# Side chains at the interface of a minibinder and a CheW-like domain

The target is a CheW-like domain-containing protein from Negativicutes.

Target sequence: MAEEQLVVFRLGKEEYAVSITQVKEIIHFKGTTKMPNTPAYMKGIINLRGKVIPVIELAMRFGVGAGCAVDRRVVIVETAGQEVGIVVDEVTEVIRLQEAAIEPVPTMSASNDYVRGIGKDKDRLLIILDLAKLFRKDELEEIQSSHIA

Starting minibinder sequence: GLLEEFEELFKKFEKKVKGDKEMRRVARNMKKVVKEMLEDEDVDEDDFEFNLKPFIKAMKMYLEEHQ

Folding the sequences together gives this model.
């Protein structure tokens, strides 16, 4: 039976999900060390138990409005062999969806190839993300070069 | 508490996922993160609980499906 466990999070009014297999841990967002000469969606870096992890504000990357969440979270994920933190407004739950309940979304342009599909869970729609496609390799390398200097 | 609940579920979960390559990776990650957080004196208790809750829910859902 092809089922996936997904971690659900919110950006503004929209709900998104990623596979639990890509999630390392979830922490409070307590700010970042801002790096010069980075895109606006790059919040900066954090030191997590001695590891330097770049942090991206996902709402800004998607061009959607961030909510007024006071208690935001950072979801630490692994992609392309690297750990990246994504700032979200709320991590709401872990759910199980059948793979058949995820409607694939054809890639219409490079700007949406990171959307794996749309999942329906009860009365809500979830935008399922493919994190390997969301973080471009050259963007991660640029971030690493900036904080090494 | 949550740690005791995690430990009880994890024993069952670890045995059940032996035949599932991806879920074994999830189990190893859960174990690693919890161990690192317990060894780190600077870990915020709220962060610890925020990781345990999704882990516990994921294990419960898996065990319910694979009884």
């Amino acid at each position: 039976m092809a089922e996936e466990q997904l971690v659900v999070f919110r950006l503004g009014k929209e709900e998104y999900a990623v596979s639990i297999t890509q999630v390392k841990e979830i922490i409070h967002f307590k700010g970042t060390t801002k790096m010069p000469n980075t895109p606006a969606y790059m919040k900066g870096i954090i030191n997590l138990r001695g590891k330097v992890i770049p942090v991206i504000e996902l709402a800004m990357r998607f061009g959607v409005g961030a909510g007024c969440a006071v208690d935001r979270r950072v979801v630490i994920v692994e992609t392309a062999g690297q750990e990246v933190g994504i700032v979200v407004d709320e991590v709401t739950e872990v759910i199980r969806l059948q793979e058949a309940a995820i409607e694939p979304v054809p890639t219409m342009s490079a700007s949406n190839d990171y959307v794996r599909g749309i999942g329906k869970d009860k009365d809500r729609l979830l935008i399922i993300l493919d994190l390997a496609k969301l973080f471009r390799k050259d963007e991660l390398e640029e971030i690493q070069s900036s904080h090494i200097a | 508490g949550l740690l005791e609940e995690f430990e009880e579920l994890f024993k069952k979960f670890e045995k059940k996922v032996k035949g599932d390559k991806e879920m074994r990776r999830v189990a190893r990650n859960m174990k690693k993160v919890v161990k690192e957080m317990l060894e780190d004196e600077d870990v915020d208790e709220d962060d610890f609980e925020f990781n345990l809750k999704p882990f516990i829910k994921a294990m419960k859902m898996y065990l319910e499906e694979h009884q």

All structures and effects described here are predictions from a model, and none has been tested by experiment.

## Binder helices 2 and 3 against the target

The first mutant carries M61F, in binder helix 3. Met61 rests against target Val94, Ile95 and Arg96, and its backbone hydrogen-bonds to Arg96. With this substitution, predicted binding rises sharply. Phe61 loses the hydrogen bond but covers the same strand and also reaches target Gln5, while binder Asp47 gains a salt bridge to target Arg73. A broad, rigid ring probably suits this partly hydrophobic surface better than flexible methionine. The mutant becomes the template, the best design so far, on which further substitutions are made.

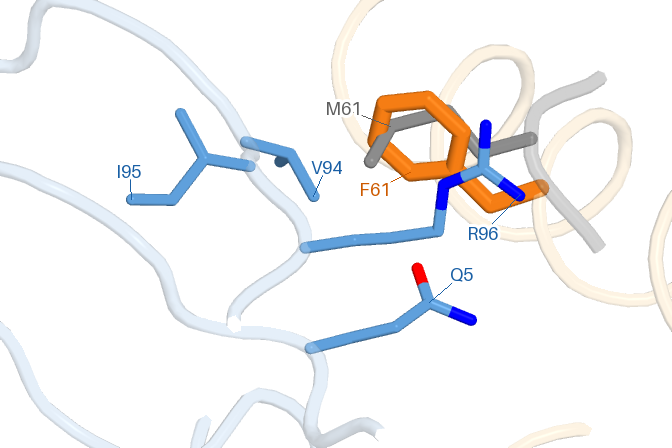
M61F beside target Gln5, Val94, Ile95 and Arg96, with the old side chain gray, the new one orange and target residues blue. These views use one predicted model apiece and draw its polar contacts as dashes; the discussion ignores those that don't recur across predictions.

V26L lengthens a helix 2 side chain that lies against target Thr21. In the model, it makes for an essentially unchanged binder. Leu26 leaves Thr21 and only grazes target Ile20, so the extra carbon seems to find little to bury. The template keeps Val26.

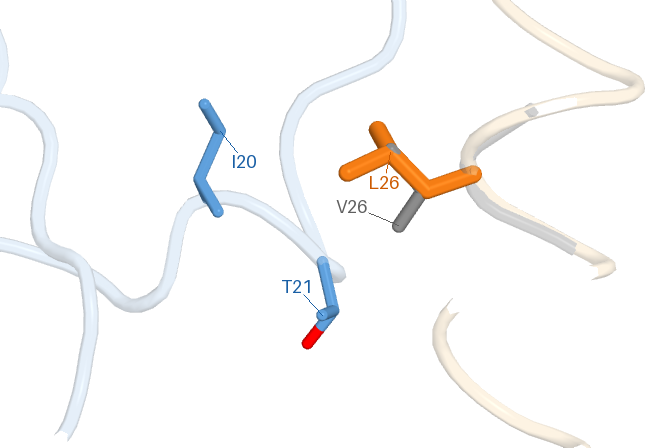
V26L with target Ile20 and Thr21.

D46E extends an acidic residue of helix 3 that just brushes target His28. The substitution is predicted to be neutral for binding. Glu46 hydrogen-bonds to His28 and forms a salt bridge with target Arg73, but it also approaches the negative charge of target Asp71. Attraction and repulsion may cancel, and Asp46 stays.

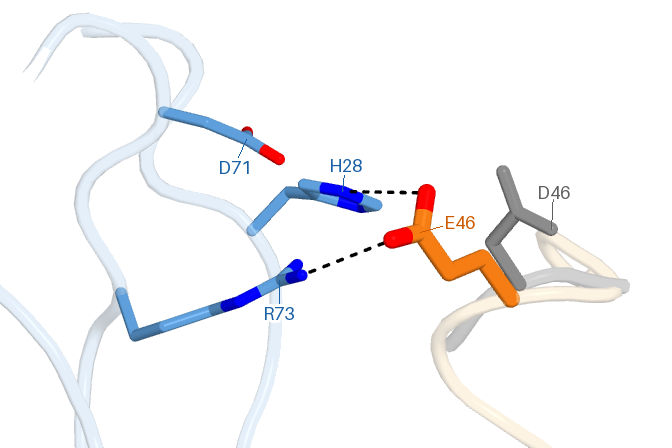
D46E with target His28, Asp71 and Arg73.

R25D reverses a charge in helix 2, where Arg25 has only glancing contact with target Thr21. This mutant is likely on par with the template. Asp25 makes no lasting contact with the target, which suggests that the position contributes little in this design. Arg25 is retained.

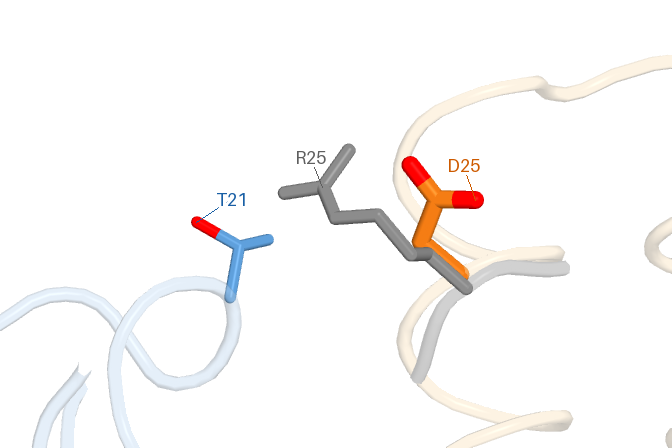
R25D with target Thr21.

N51F replaces a helix 3 asparagine that sits against target Glu25 and Ile26 and hydrogen-bonds to the Ile26 backbone. The bottom line is far poorer predicted binding. The model cannot place the mutant reliably, so its contacts are unknown. Phenylalanine has no amide to pair with the strand backbone, and its bulk may also crowd the site. Asn51 stays.

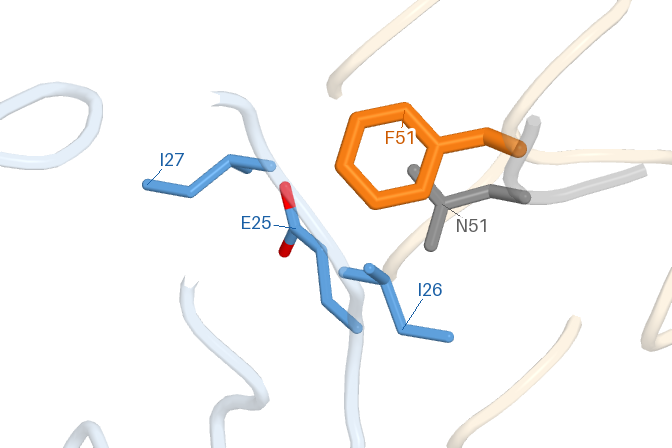
N51F laid onto the template's pose, with target Glu25, Ile26 and Ile27.

E65N removes a charge near the end of helix 3, where Glu65 touches the similarly charged target Glu3. Given this substitution, computed binding drops. Asn65 leaves Glu3 and only skims target Arg96. Relief of repulsion would be expected to help, so the contacts do not readily explain the loss, although asparagine's weaker preference for helices may contribute. The template keeps Glu65.

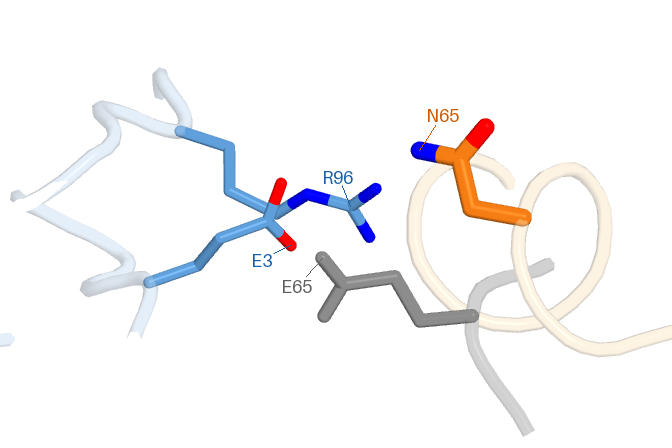
E65N with target Glu3 and Arg96.

N29F and E64G come together in one mutant. In helix 2, Asn29 touches target Lys24 and hydrogen-bonds to its backbone; in helix 3, Glu64 forms a salt bridge with target Arg96. The pair is predicted to make a much worse binder, and no dependable arrangement of the complex emerges. Neither new residue can supply the old polar interaction, and glycine tends to destabilize helices, but the loss cannot be assigned to either substitution alone. Neither is kept.

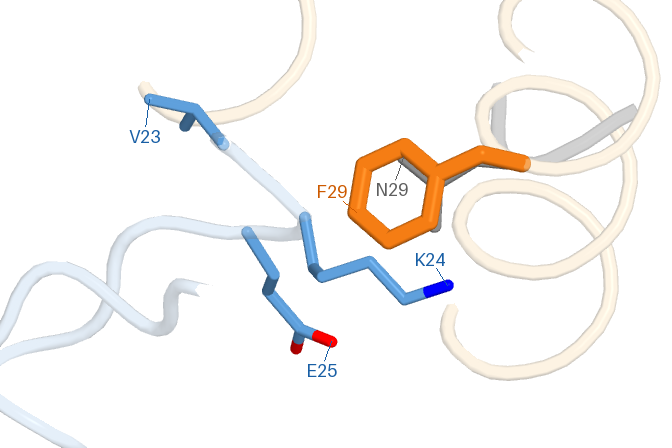
N29F laid onto the template's pose, with target Val23, Lys24 and Glu25.

## The surface around target Gln5

F61T puts a small, branched, polar residue in place of the ring that covers target Gln5, Val94, Ile95 and Arg96. It is predicted to be highly detrimental to binding. The binder's position on the target becomes uncertain, plausibly because threonine is too short and too polar to cover this patch. Phe61 stays.

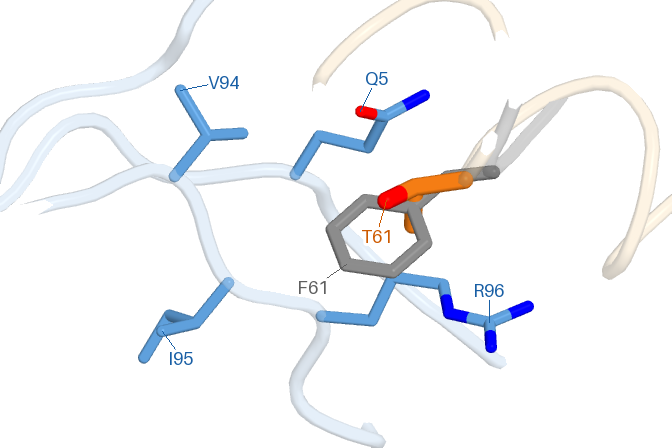
F61T laid onto the template's pose, with target Gln5, Val94, Ile95 and Arg96.

A58S adds a hydroxyl in helix 3, where the Ala58 backbone hydrogen-bonds to target Gln5. By the model's estimate, this is likely a better binder than the template. Ser58 keeps the backbone bond and also bonds to Gln5 through its side chain, and binder Lys57 gains a hydrogen bond to the target Val94 backbone. The hydroxyl appears to give the glutamine amide a partner while taking little extra room. Ser58 enters the template.

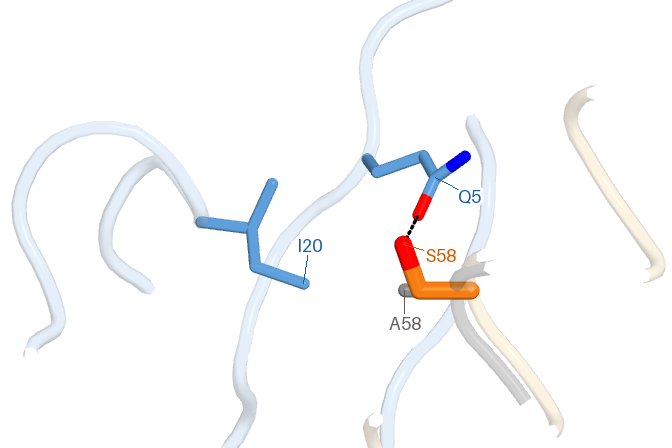
A58S with target Gln5 and Ile20.

Y62I changes a helix 3 tyrosine that makes only faint contact with target Gln5. The predicted result is much poorer binding, with no trustworthy placement of the binder. So light a contact does not explain so large a loss. Tyr62 may instead support the binder's own fold or its neighbors at the interface, and it is retained.

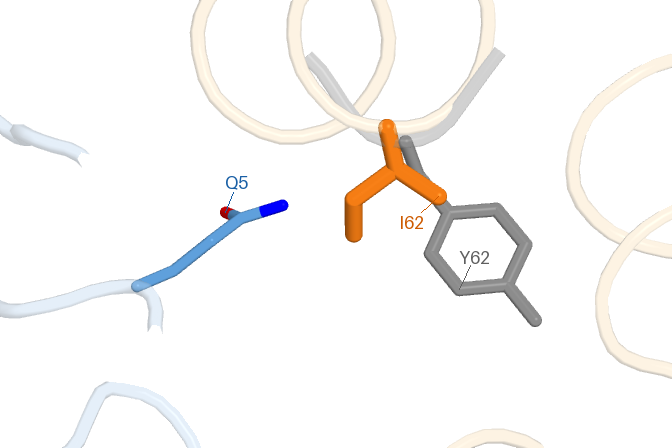
Y62I laid onto the template's pose, with target Gln5.

F61M restores the starting residue, now alongside Ser58, where Phe61 lies across target Gln5, Val94, Ile95 and Arg96. Modelled binding falls. Met61 touches the same residues and regains its backbone hydrogen bond to Arg96, while binder Asp47 loses its salt bridge to target Arg73. As in the first mutant, the stiffer side chain seems to seat the helix better. The template keeps Phe61.

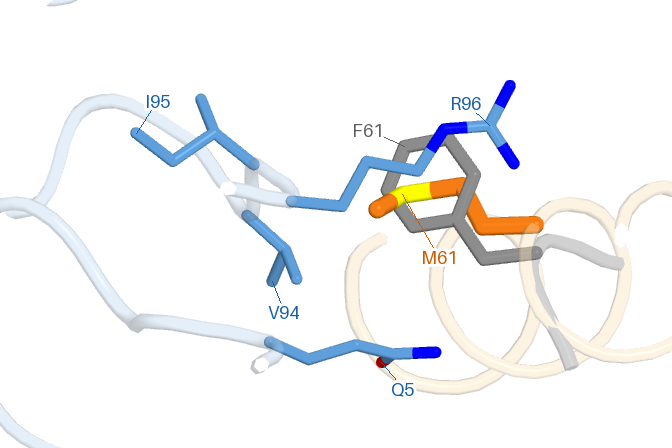
F61M with target Gln5, Val94, Ile95 and Arg96.

F61N offers an amide to the same patch in place of the phenyl ring. Against the target, it is expected to make a far worse binder. Asn61 hydrogen-bonds to target Gln5 and, through its backbone, to Arg96, but no longer touches Val94 or Ile95. New hydrogen bonds apparently cannot make up for leaving those hydrophobic residues uncovered. Phe61 remains.

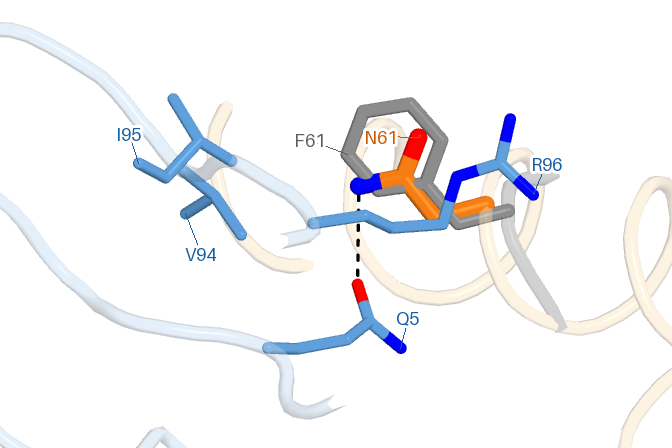
F61N with target Gln5, Val94, Ile95 and Arg96.

M23W enlarges a helix 2 residue that scarcely reaches target Gln5. The substitution is predicted to be beneficial for binding. Trp23 lies against target Gln5, Ile20 and Thr21, and its binder neighbor Glu22 now touches and hydrogen-bonds to Thr21. The broad indole ring probably fills space that methionine leaves open. Trp23 joins the template.

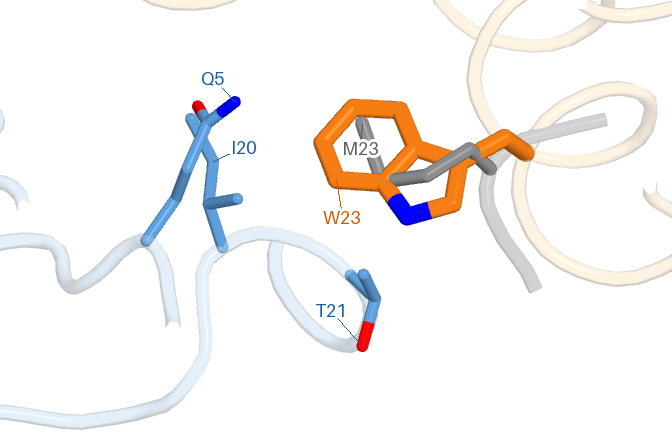
M23W with target Gln5, Ile20 and Thr21.

## The target strands bearing His28 and Val94

D46E is now tried in the current template, where Asp46 touches and hydrogen-bonds to target His28, forms a salt bridge with Arg73 and lies near Asp71. The mutant is likely to match the template in predicted binding. Glu46 stays against His28 and near Asp71 but loses both polar bonds. Since neither gaining these bonds earlier nor losing them here changes the outcome, they probably contribute little. Asp46 stays.

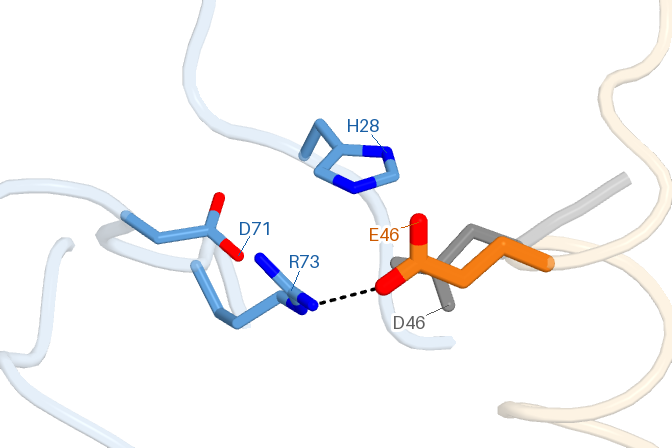
D46E in the Trp23 template, with target His28, Asp71 and Arg73.

K32R and F50L are made together. Lys32, in helix 2, is near the like charge of target Lys51, and Phe50, in helix 3, contacts target Ile26, Arg73 and Val91. The net prediction is improved binding. Leu50 keeps Ile26 and Arg73 and exchanges Val91 for target Ile27 and His28, whereas Arg32 lies near the positive charges of target Lys24, Arg49 and Lys51. Leucine may fit the strand more closely, and arginine's surroundings offer no obvious benefit, but no mutant separates the two effects. Both substitutions are carried forward.

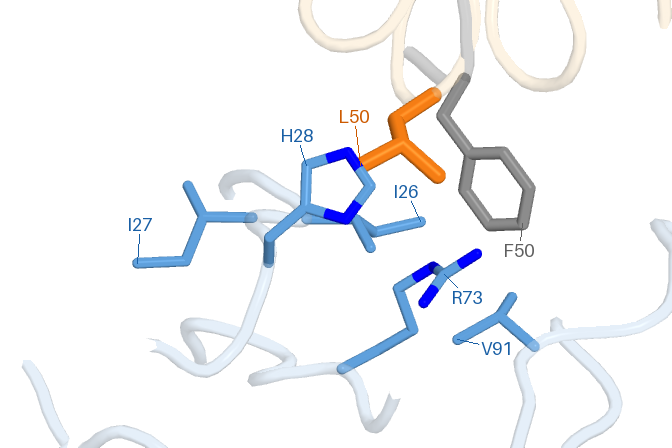
F50L with target Ile26, Ile27, His28, Arg73 and Val91.

F61W enlarges the ring that rests on target Gln5, Val94, Ile95 and Arg96. Predicted binding stays level. Trp61 touches the same residues, which suggests that the site has room for a larger side chain but that phenylalanine already covers the useful surface. Phe61 is kept.

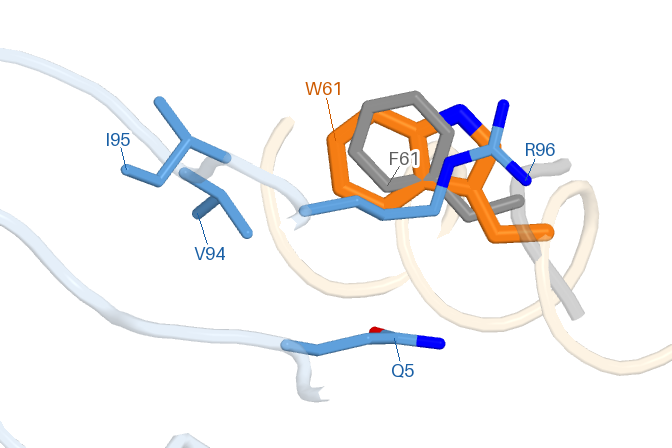
F61W with target Gln5, Val94, Ile95 and Arg96.

F61L replaces the ring on that patch with a branched aliphatic group. In the model, this makes for an equally good binder. Leu61 preserves the contacts and adds a hydrogen bond from its backbone to target Arg96. Methionine and asparagine form that bond too, so hydrophobic bulk of a suitable shape seems to matter more than either the bond or aromaticity. The template is unchanged.

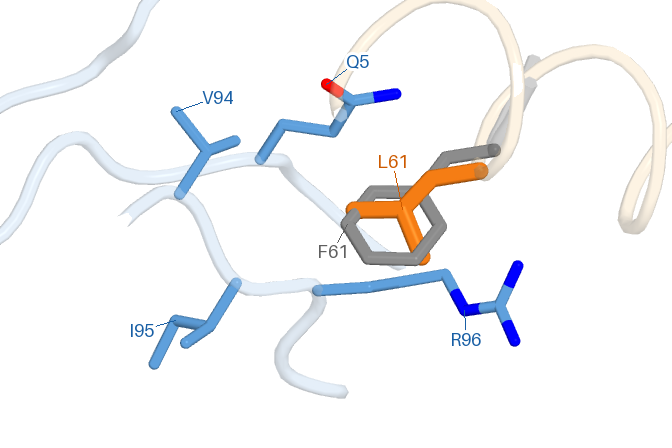
F61L with target Gln5, Val94, Ile95 and Arg96.

P54V replaces a proline within helix 3 that lightly brushes target Ile20, Ile26 and Val94. Applied to the template, it is predicted to benefit binding. Val54 settles against Val94. Binder Asp47 gains contact with target Ile27 and a hydrogen bond to the His28 backbone, and binder Asp44 bonds to His28, although binder Leu50 loses its contacts with Ile27, His28 and Arg73. Valine restores the backbone NH that proline lacks, so a more regular helix may contribute along with the closer packing. Val54 is kept.

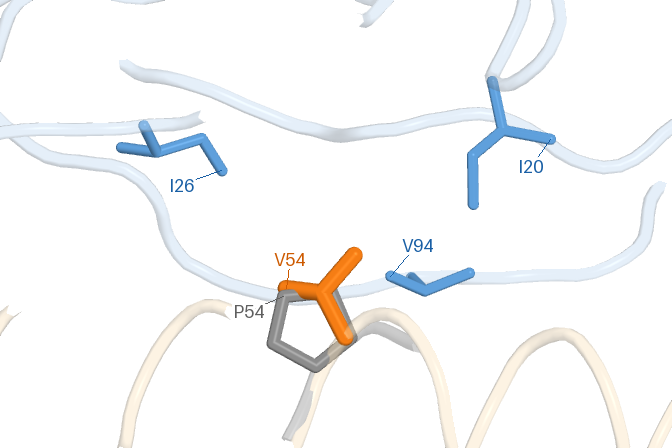
P54V with target Ile20, Ile26 and Val94.

## The interface as a whole

The best design overall combines M23W, K32R, F50L, P54V, A58S and M61F. It is predicted to bind far better than the starting design, and its interface is modelled with confidence.

Final sequence: GLLEEFEELFKKFEKKVKGDKEWRRVARNMKRVVKEMLEDEDVDEDDFELNLKVFIKSMKFYLEEHQ

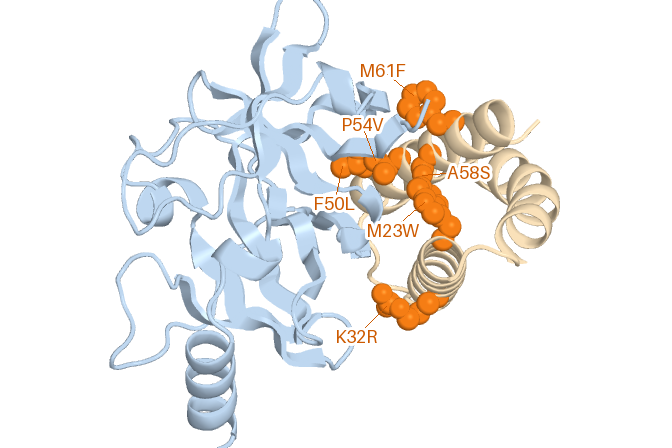
The final complex, with the target pale blue, the binder pale orange and the side chains that differ from the start as orange spheres.

The predictions favor hydrophobic coverage of the target surface formed by Gln5, Ile20, Thr21 and the strand from Val94 to Arg96. Binder position 61 is the clearest case: phenylalanine, tryptophan and leucine serve about equally, methionine less well, and threonine and asparagine very poorly. Tryptophan at 23 and valine at 54 extend that coverage. Leucine at 50, against target Ile26, has support only in combination with arginine at 32.

They also favor small polar side chains with well-placed partners: binder Ser58 with target Gln5, and binder Asn51 with the backbone of target Ile26. Binder Asn29 and Glu64, which meet target Lys24 and Arg96, are reasonable to preserve, though they are tested only together. The substitutions tried at binder positions 25, 26 and 46 make little difference.

The changes to avoid, on these predictions, are a small polar residue at 61, a bulky ring in place of Asn51 and a proline at 54. Replacing binder Tyr62 or Glu65 also calls for caution, because a residue can matter even when its modelled contact with the target looks faint or unfavorable.